The target is an allene oxide cyclase barrel-like domain-containing protein from Actinomycetes.

Target sequence: MADLIVLRVPNEVVVKVVDDVVDLTDPQIGQSGVFDDELYDPDGKLIGTSHGSFRIEYVRPGDGGLLTYYSEDLTLDDGTIHAEGWADFNDVRTSKWVYYPATGTGGRYEGLTGFRTWRMTGVRAAAEARILLAE

Starting minibinder: MIRRRTFRLSPDAIAEVDIDGEFVAIRVTKRGRIFRVVAILSEDPDEKPVVFYRPPPGADPAAYIHEARDLVSALLARLKREYLEELAAAQ

Structure prediction before any mutation:
Amino acid sequence: MADLIVLRVPNEVVVKVVDDVVDLTDPQIGQSGVFDDELYDPDGKLIGTSHGSFRIEYVRPGDGGLLTYYSEDLTLDDGTIHAEGWADFNDVRTSKWVYYPATGTGGRYEGLTGFRTWRMTGVRAAAEARILLAE
Amino acid sequence: MIRRRTFRLSPDAIAEVDIDGEFVAIRVTKRGRIFRVVAILSEDPDEKPVVFYRPPPGADPAAYIHEARDLVSALLARLKREYLEELAAAQ
């Protein structure tokens, strides 16, 4: 049985983002962006980067959630991870935790599956994140 | 940092659990079949755990997930309650 791997990223810094979300308090269907982030571990060490994108796709019936599709490729010192899935942009913009599936694609993480989870801690600037993978 | 625990879920089902704070990975063995679950135990008592079920290739995903959920639902509730008790005790 493989052990649980938990990557704790208390500081994920947005190095570059290009998006068309004009008003964060009024996000719109069809708005999208691409981002490049640096991932720092609890000791402040740079352990990797993420290159990803998002697009706000539709309003969820029932609660008005803004279903937004994220897709990310993470390059870490000891391997690679792909994460993609749905998040509610209302959770993103109010700094709630969002999460979507993650799969190890190389190195230490190859073949493992789990979650990429994060919350915004600074608009277009920073997030707190965790990645958990298991066999 | 990672704790391993074992739970007997029923006479024919054993769960092995890896725990790191709010994060858990559960492997249930029942009659030679293996069910794998990863979950996040929310610090918010009103939020349900976020759960990812990992059907193997060739399985019917819906049937696998249904059985896995039934096998682990009580265990997840117990693990969440224990996690919240640990947080409260750390004040």
């Amino acid at each position: 049985m493989a052990d649980l791997i938990v990557l704790r990223v208390p500081n994920e810094v947005v190095v570059k983002v290009v998006d068309d979300v004009v008003d964060l308090t009024d996000p719109q269907i069809g708005q999208s962006g691409v981002f490049d982030d640096e991932l720092y571990d609890p000791d402040g060490k740079l352990i990797g980067t993420s290159h990803g994108s998002f697009r706000i796709e539709y309003v969820r019936p029932g609660d008005g959630g803004l279903l937004t599709y994220y897709s990310e490729d993470l390059t870490l010192d000891d391997g690679t991870i792909h994460a993609e899935g749905w998040a509610d942009f209302n959770d993103v913009r109010t700094s709630k935790w969002v999460y979507y599936p993650a799969t190890g694609t190389g190195g230490r993480y190859e073949g493992l599956t789990g979650f990429r989870t994060w919350r915004m801690t600074g608009v277009r600037a920073a997030a707190e994140a965790r990645i958990l993978l298991a066999e | 940092m990672i704790r391993r625990r074992t739970f007997r879920l029923s006479p024919d089902a054993i769960a092995e659990v890896d725990i790191d704070g709010e994060f858990v990975a559960i492997r249930v063995t029942k009659r030679g079949r293996i069910f794998r679950v990863v979950a996040i135990l929310s610090e918010d008592p009103d939020e349900k755990p976020v759960v990812f079920y990992r059907p193997p290739p060739g399985a019917d995903p819906a049937a696998y997930i249904h059985e896995a959920r039934d096998l682990v639902s009580a265990l997840l509730a117990r693990l969440k309650r224990e996690y919240l008790e640990e947080l409260a005790a750390a004040q």

Every structure and binding outcome described here was predicted computationally, and none was measured.

## Trial 1: R54I

The first substitution was R54I, in a binder loop. The arginine lay against target T113 and hydrogen-bonded to the backbone of A134 and E135. The variant was a far poorer predicted binder than the starting design, with no reliable placement on the target. Isoleucine is shorter and has no side-chain hydrogen-bond donor, so it probably left those backbone groups without a partner.

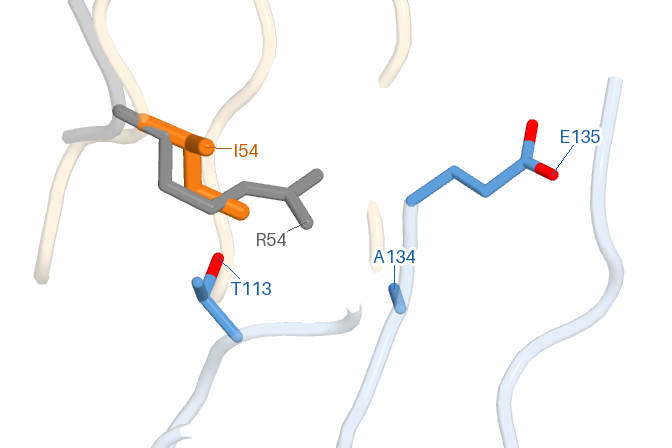
R54I overlaid on the earlier pose near target T113, A134 and E135, with the old side chain gray, the new one orange and target residues blue. Dashes in these pictures mark polar contacts in a single prediction; a bond that most other predictions lack is treated as absent in the text.

## Trial 2: I2V/A25M

I2V/A25M changed two binder residues that both touched target L4, one from a loop and one from strand 3. The pair ranked much worse, and the binding mode became uncertain. Valine may have reached L4 less well, or methionine may have crowded a space that suited alanine.

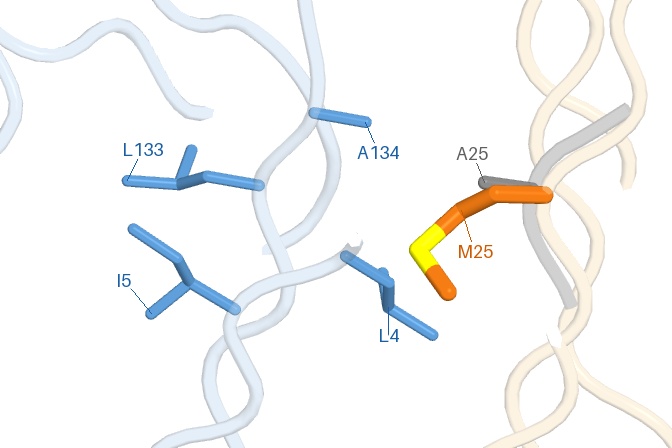
A25M overlaid on the earlier pose, with target L4, I5, L133 and A134.

## Trial 3: F23W

F23, on binder strand 3, sat against target V6, R8, R130 and L132. Its substitution F23W was predicted to impair binding severely, and no dependable complex emerged. Two aliphatic side chains and two arginine stems make a good setting for a flat ring, but tryptophan's double ring was probably too large for it.

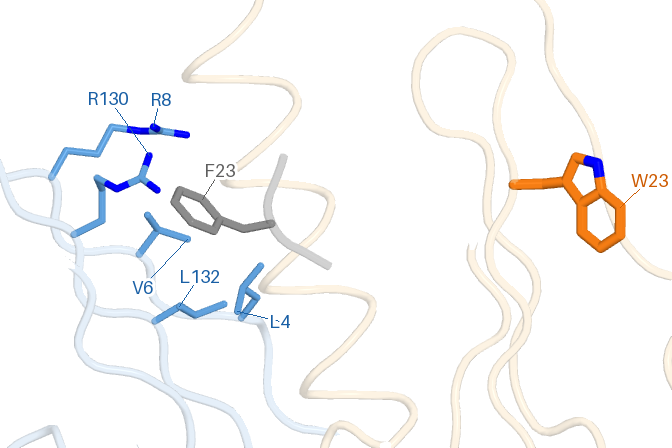
F23W overlaid on the earlier pose, among target L4, V6, R8, R130 and L132.

## Trial 4: F23P/V50P

F23P/V50P replaced the same phenylalanine along with V50, which touched target Y99 and F115 from binder strand 5. This design underperformed badly in silico and could not be placed with confidence. Proline lacks the backbone NH that strands use to pair, so either substitution could have distorted the binder's sheet as well as removing a hydrophobic contact.

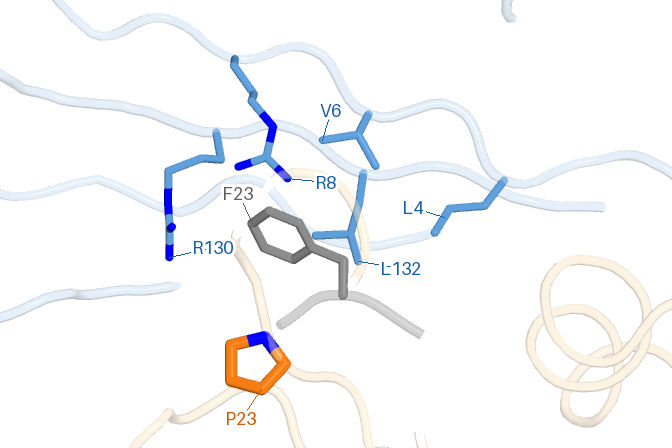
F23P overlaid on the earlier pose, among target L4, V6, R8, R130 and L132.

## Trial 5: F23L

F23L put a branched aliphatic side chain in place of the ring that met target V6, R8, R130 and L132. It was computed to be strongly unfavorable, leaving no trustworthy pose. Together with the tryptophan result, this suggested that hydrophobicity alone was not enough and that the site favored phenylalanine's size and flat shape.

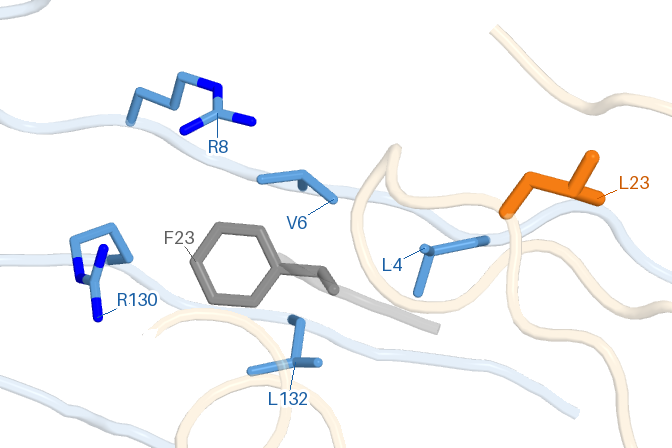
F23L overlaid on the earlier pose, among target L4, V6, R8, R130 and L132.

## Trial 6: V50I

V50I added one carbon to the binder valine resting on target Y99 and F115. The variant outperformed the starting design in silico and became the current lead. I50 touched the same two aromatic residues. It likely filled the space against them more fully, while keeping the beta-branched shape that suits a strand.

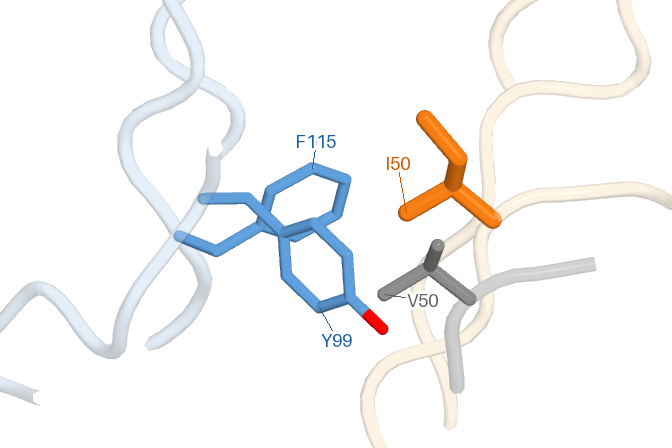
V50I beside target Y99 and F115.

## Trial 7: F52R

Further along binder strand 5, F52 contacted target P101, G114 and F115. F52R was predicted to improve binding, and it joined V50I in the current lead.

R52 lay against target P101, T113 and F115, and formed hydrogen bonds to T103 and to the backbone of A102 and G114. Arginine probably suited this partly polar surface because its stem can pack while its tip reaches oxygens that a phenyl ring cannot hydrogen-bond to. Elsewhere, binder E16 gained contact with target M1, and binder R36 lost a hydrogen bond to the backbone of target E135.

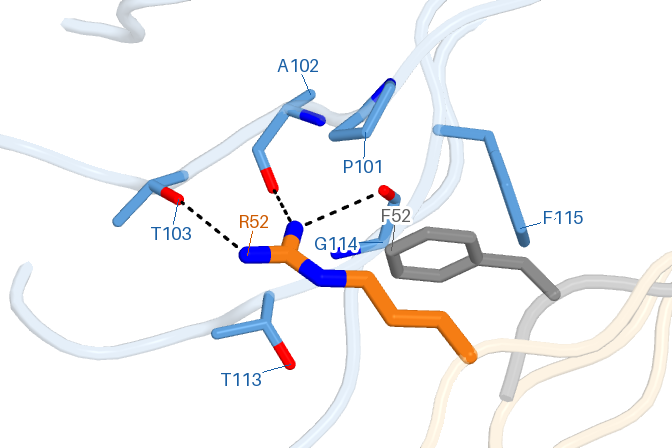
F52R with target P101, A102, T103, T113, G114 and F115.

## Trial 8: E16I/F23V

E16I/F23V altered binder strands 2 and 3. E16 touched target M1 and hydrogen-bonded to its backbone, while F23 now rested on target V6, R130 and L132. The variant ranked far below the current lead, and its position on the target was unresolved. Given the earlier results at position 23, losing the ring was a plausible cause, though E16I could have contributed.

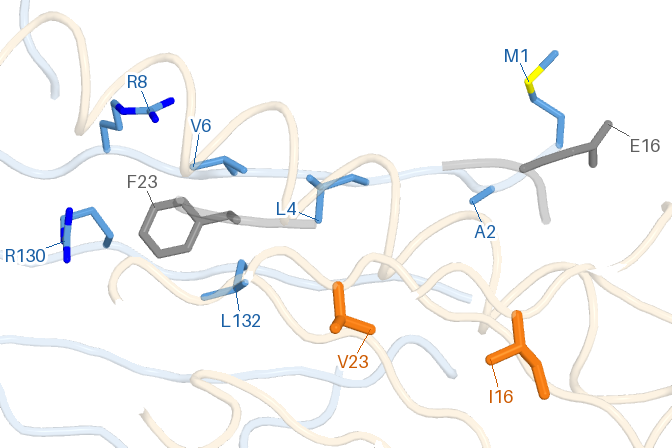
E16I and F23V overlaid on the earlier pose, with target M1, A2, L4, V6, R8, R130 and L132.

## Trial 9: V72T/Y83F

V72T/Y83F changed two residues in the binder's helix, neither of which touched the target consistently. The result was a better predicted binder, so both substitutions were carried into the current lead. T72 and F83 made no lasting target contact either. The contacts did not explain the gain, and neither substitution could be credited individually.

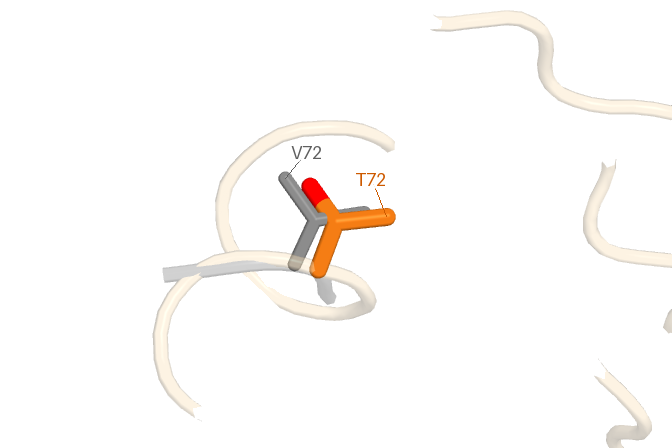
V72T, with no target residue close enough to be drawn.

## Trial 10: R4G

On binder strand 1, R4 touched target M1, hydrogen-bonded to the backbone of A2 and formed a salt bridge with D3. R4G was computed to be highly unfavorable, and no convincing complex remained. Removing the side chain probably gave up all three interactions with the start of the target chain, and glycine's flexibility may also have loosened the strand.

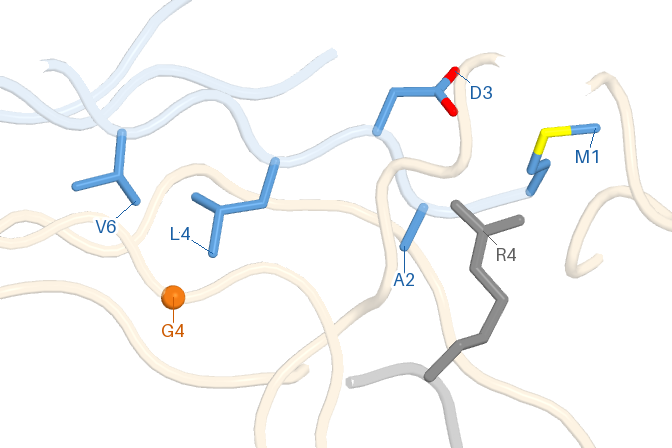
R4G overlaid on the earlier pose, with target M1, A2, D3, L4 and V6.

## Trial 11: F23L/R52M

F23L/R52M exchanged the ring on target V6, R130 and L132, together with the arginine that hydrogen-bonded to target A102, T103 and G114. The combination was a much poorer predicted binder, without a well-defined pose. Methionine cannot reproduce arginine's hydrogen bonds, but F23L had already caused a large drop alone, so the cost of R52M stayed unknown.

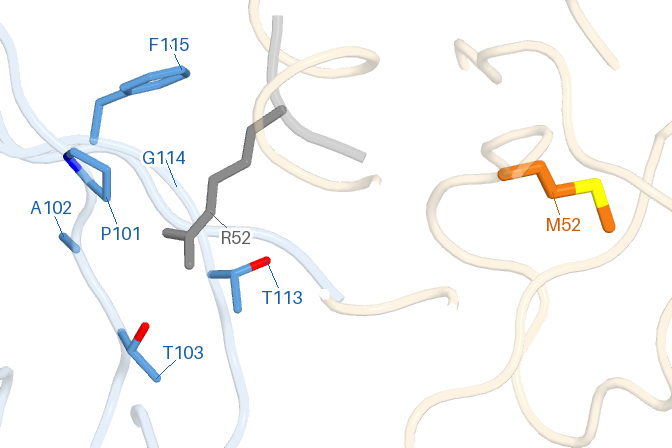
R52M overlaid on the earlier pose, with target P101, A102, T103, T113, G114 and F115.

## Trial 12: E16Q/I40F

In E16Q/I40F, the binder glutamate bonded to target M1 became an amide. The strand 4 isoleucine nestled against target Y99, F115 and L132 became aromatic. The design ranked far worse, and the prediction did not settle on a binding mode. A rigid ring may have overfilled that hydrophobic patch, but this trial alone could not separate the two substitutions.

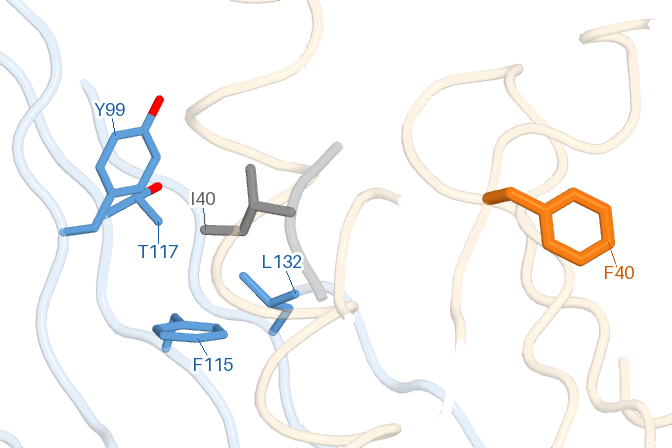
I40F overlaid on the earlier pose, with target Y99, F115, T117 and L132.

## Trial 13: E16R

E16R reversed the charge of the binder residue that hydrogen-bonded to the backbone of target M1. It underperformed the current lead by a wide margin in silico and yielded no credible pose. A long, positive side chain may have been unwelcome near the target's amino terminus and the binder's own R4 and R27, which also met M1.

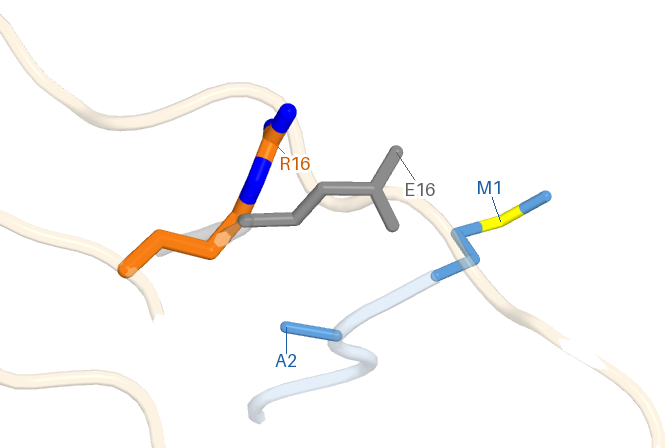
E16R overlaid on the earlier pose, beside target M1 and A2.

## Trial 14: E16P/R36F

E16P/R36F replaced binder residues that met opposite ends of the target chain. E16 was bonded to target M1, and R36, on strand 4, formed a salt bridge with target E135. The pair was predicted to impair binding greatly, leaving the complex ill-defined. Proline could have disturbed strand 2, and phenylalanine offered no charge to pair with E135, so either might have been responsible.

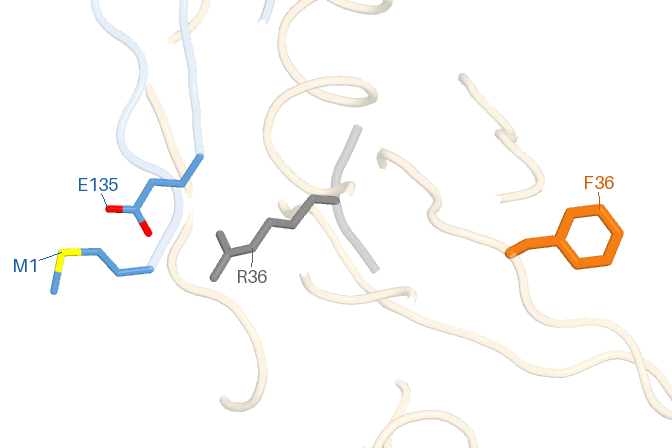
R36F overlaid on the earlier pose, with target M1 and E135.

## Trial 15: V38W

V38W enlarged a binder strand 4 residue that sat against target G114 and A134. The variant ranked much worse, with no reliable docking arrangement. Glycine and alanine let a partner approach closely, and tryptophan was probably too bulky for that narrow gap.

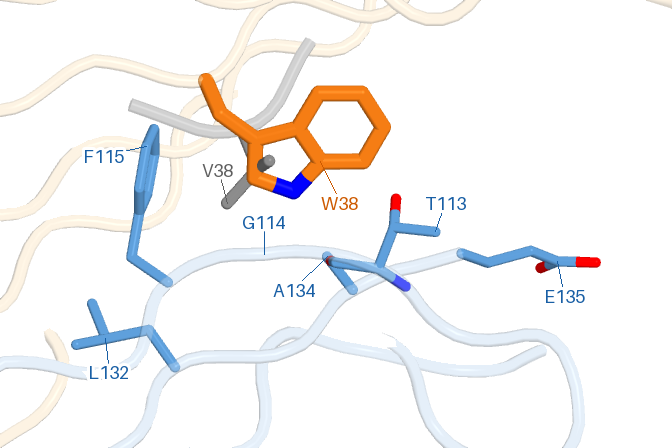
V38W with target T113, G114, F115, L132, A134 and E135.

## Trial 16: E16Q

E16Q, this time alone, removed the charge from the binder side chain bonded to the backbone of target M1. It ranked about level with the current lead, which was retained. Q16 only brushed target M1 and A2, so neither the negative charge nor that hydrogen bond appeared essential. This pointed to I40F as the likely cause of the drop in trial 12, and suggested that E16R had introduced something unfavorable.

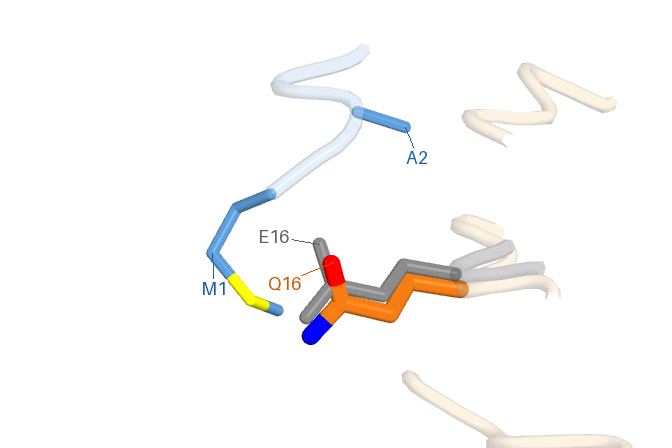
E16Q beside target M1 and A2.

## What the predictions favor

The best design came from trial 9 and carried V50I/F52R/V72T/Y83F. It was a far better predicted binder than the starting design, with a confidently modelled interface.

Final minibinder: MIRRRTFRLSPDAIAEVDIDGEFVAIRVTKRGRIFRVVAILSEDPDEKPIVRYRPPPGADPAAYIHEARDLTSALLARLKREFLEELAAAQ

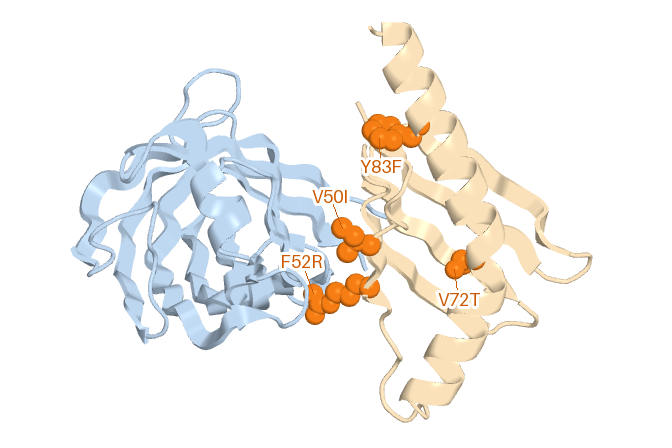
The final complex, with the target pale blue, the binder pale orange and the side chains that differ from the start shown as orange spheres.

The predictions favor a binder sheet with closely fitted hydrophobic side chains. That means phenylalanine at 23 against target V6, R130 and L132, isoleucines at 40 and 50 against target Y99 and F115, and a small residue like valine at 38 over target G114 and A134. Binder I2 and A25 covered target L4, and changing them together was unfavorable.

Around this core, the predictions favor arginines that can both pack and hydrogen-bond. Binder R4 engaged target M1 to D3, R52 reached target A102, T103 and G114, and R54 ended up bonded to the backbone of target G111. Binder D20, E22 and R36 formed salt bridges with target R8, R130 and E135, respectively, though none was tested alone. Position 16 accepted glutamate or glutamine.

The computed results argue against replacing F23, adding large rings at 38 or probably 40, stripping the arginines from 4 or 54, placing arginine at 16 and, less certainly, putting proline in the strands.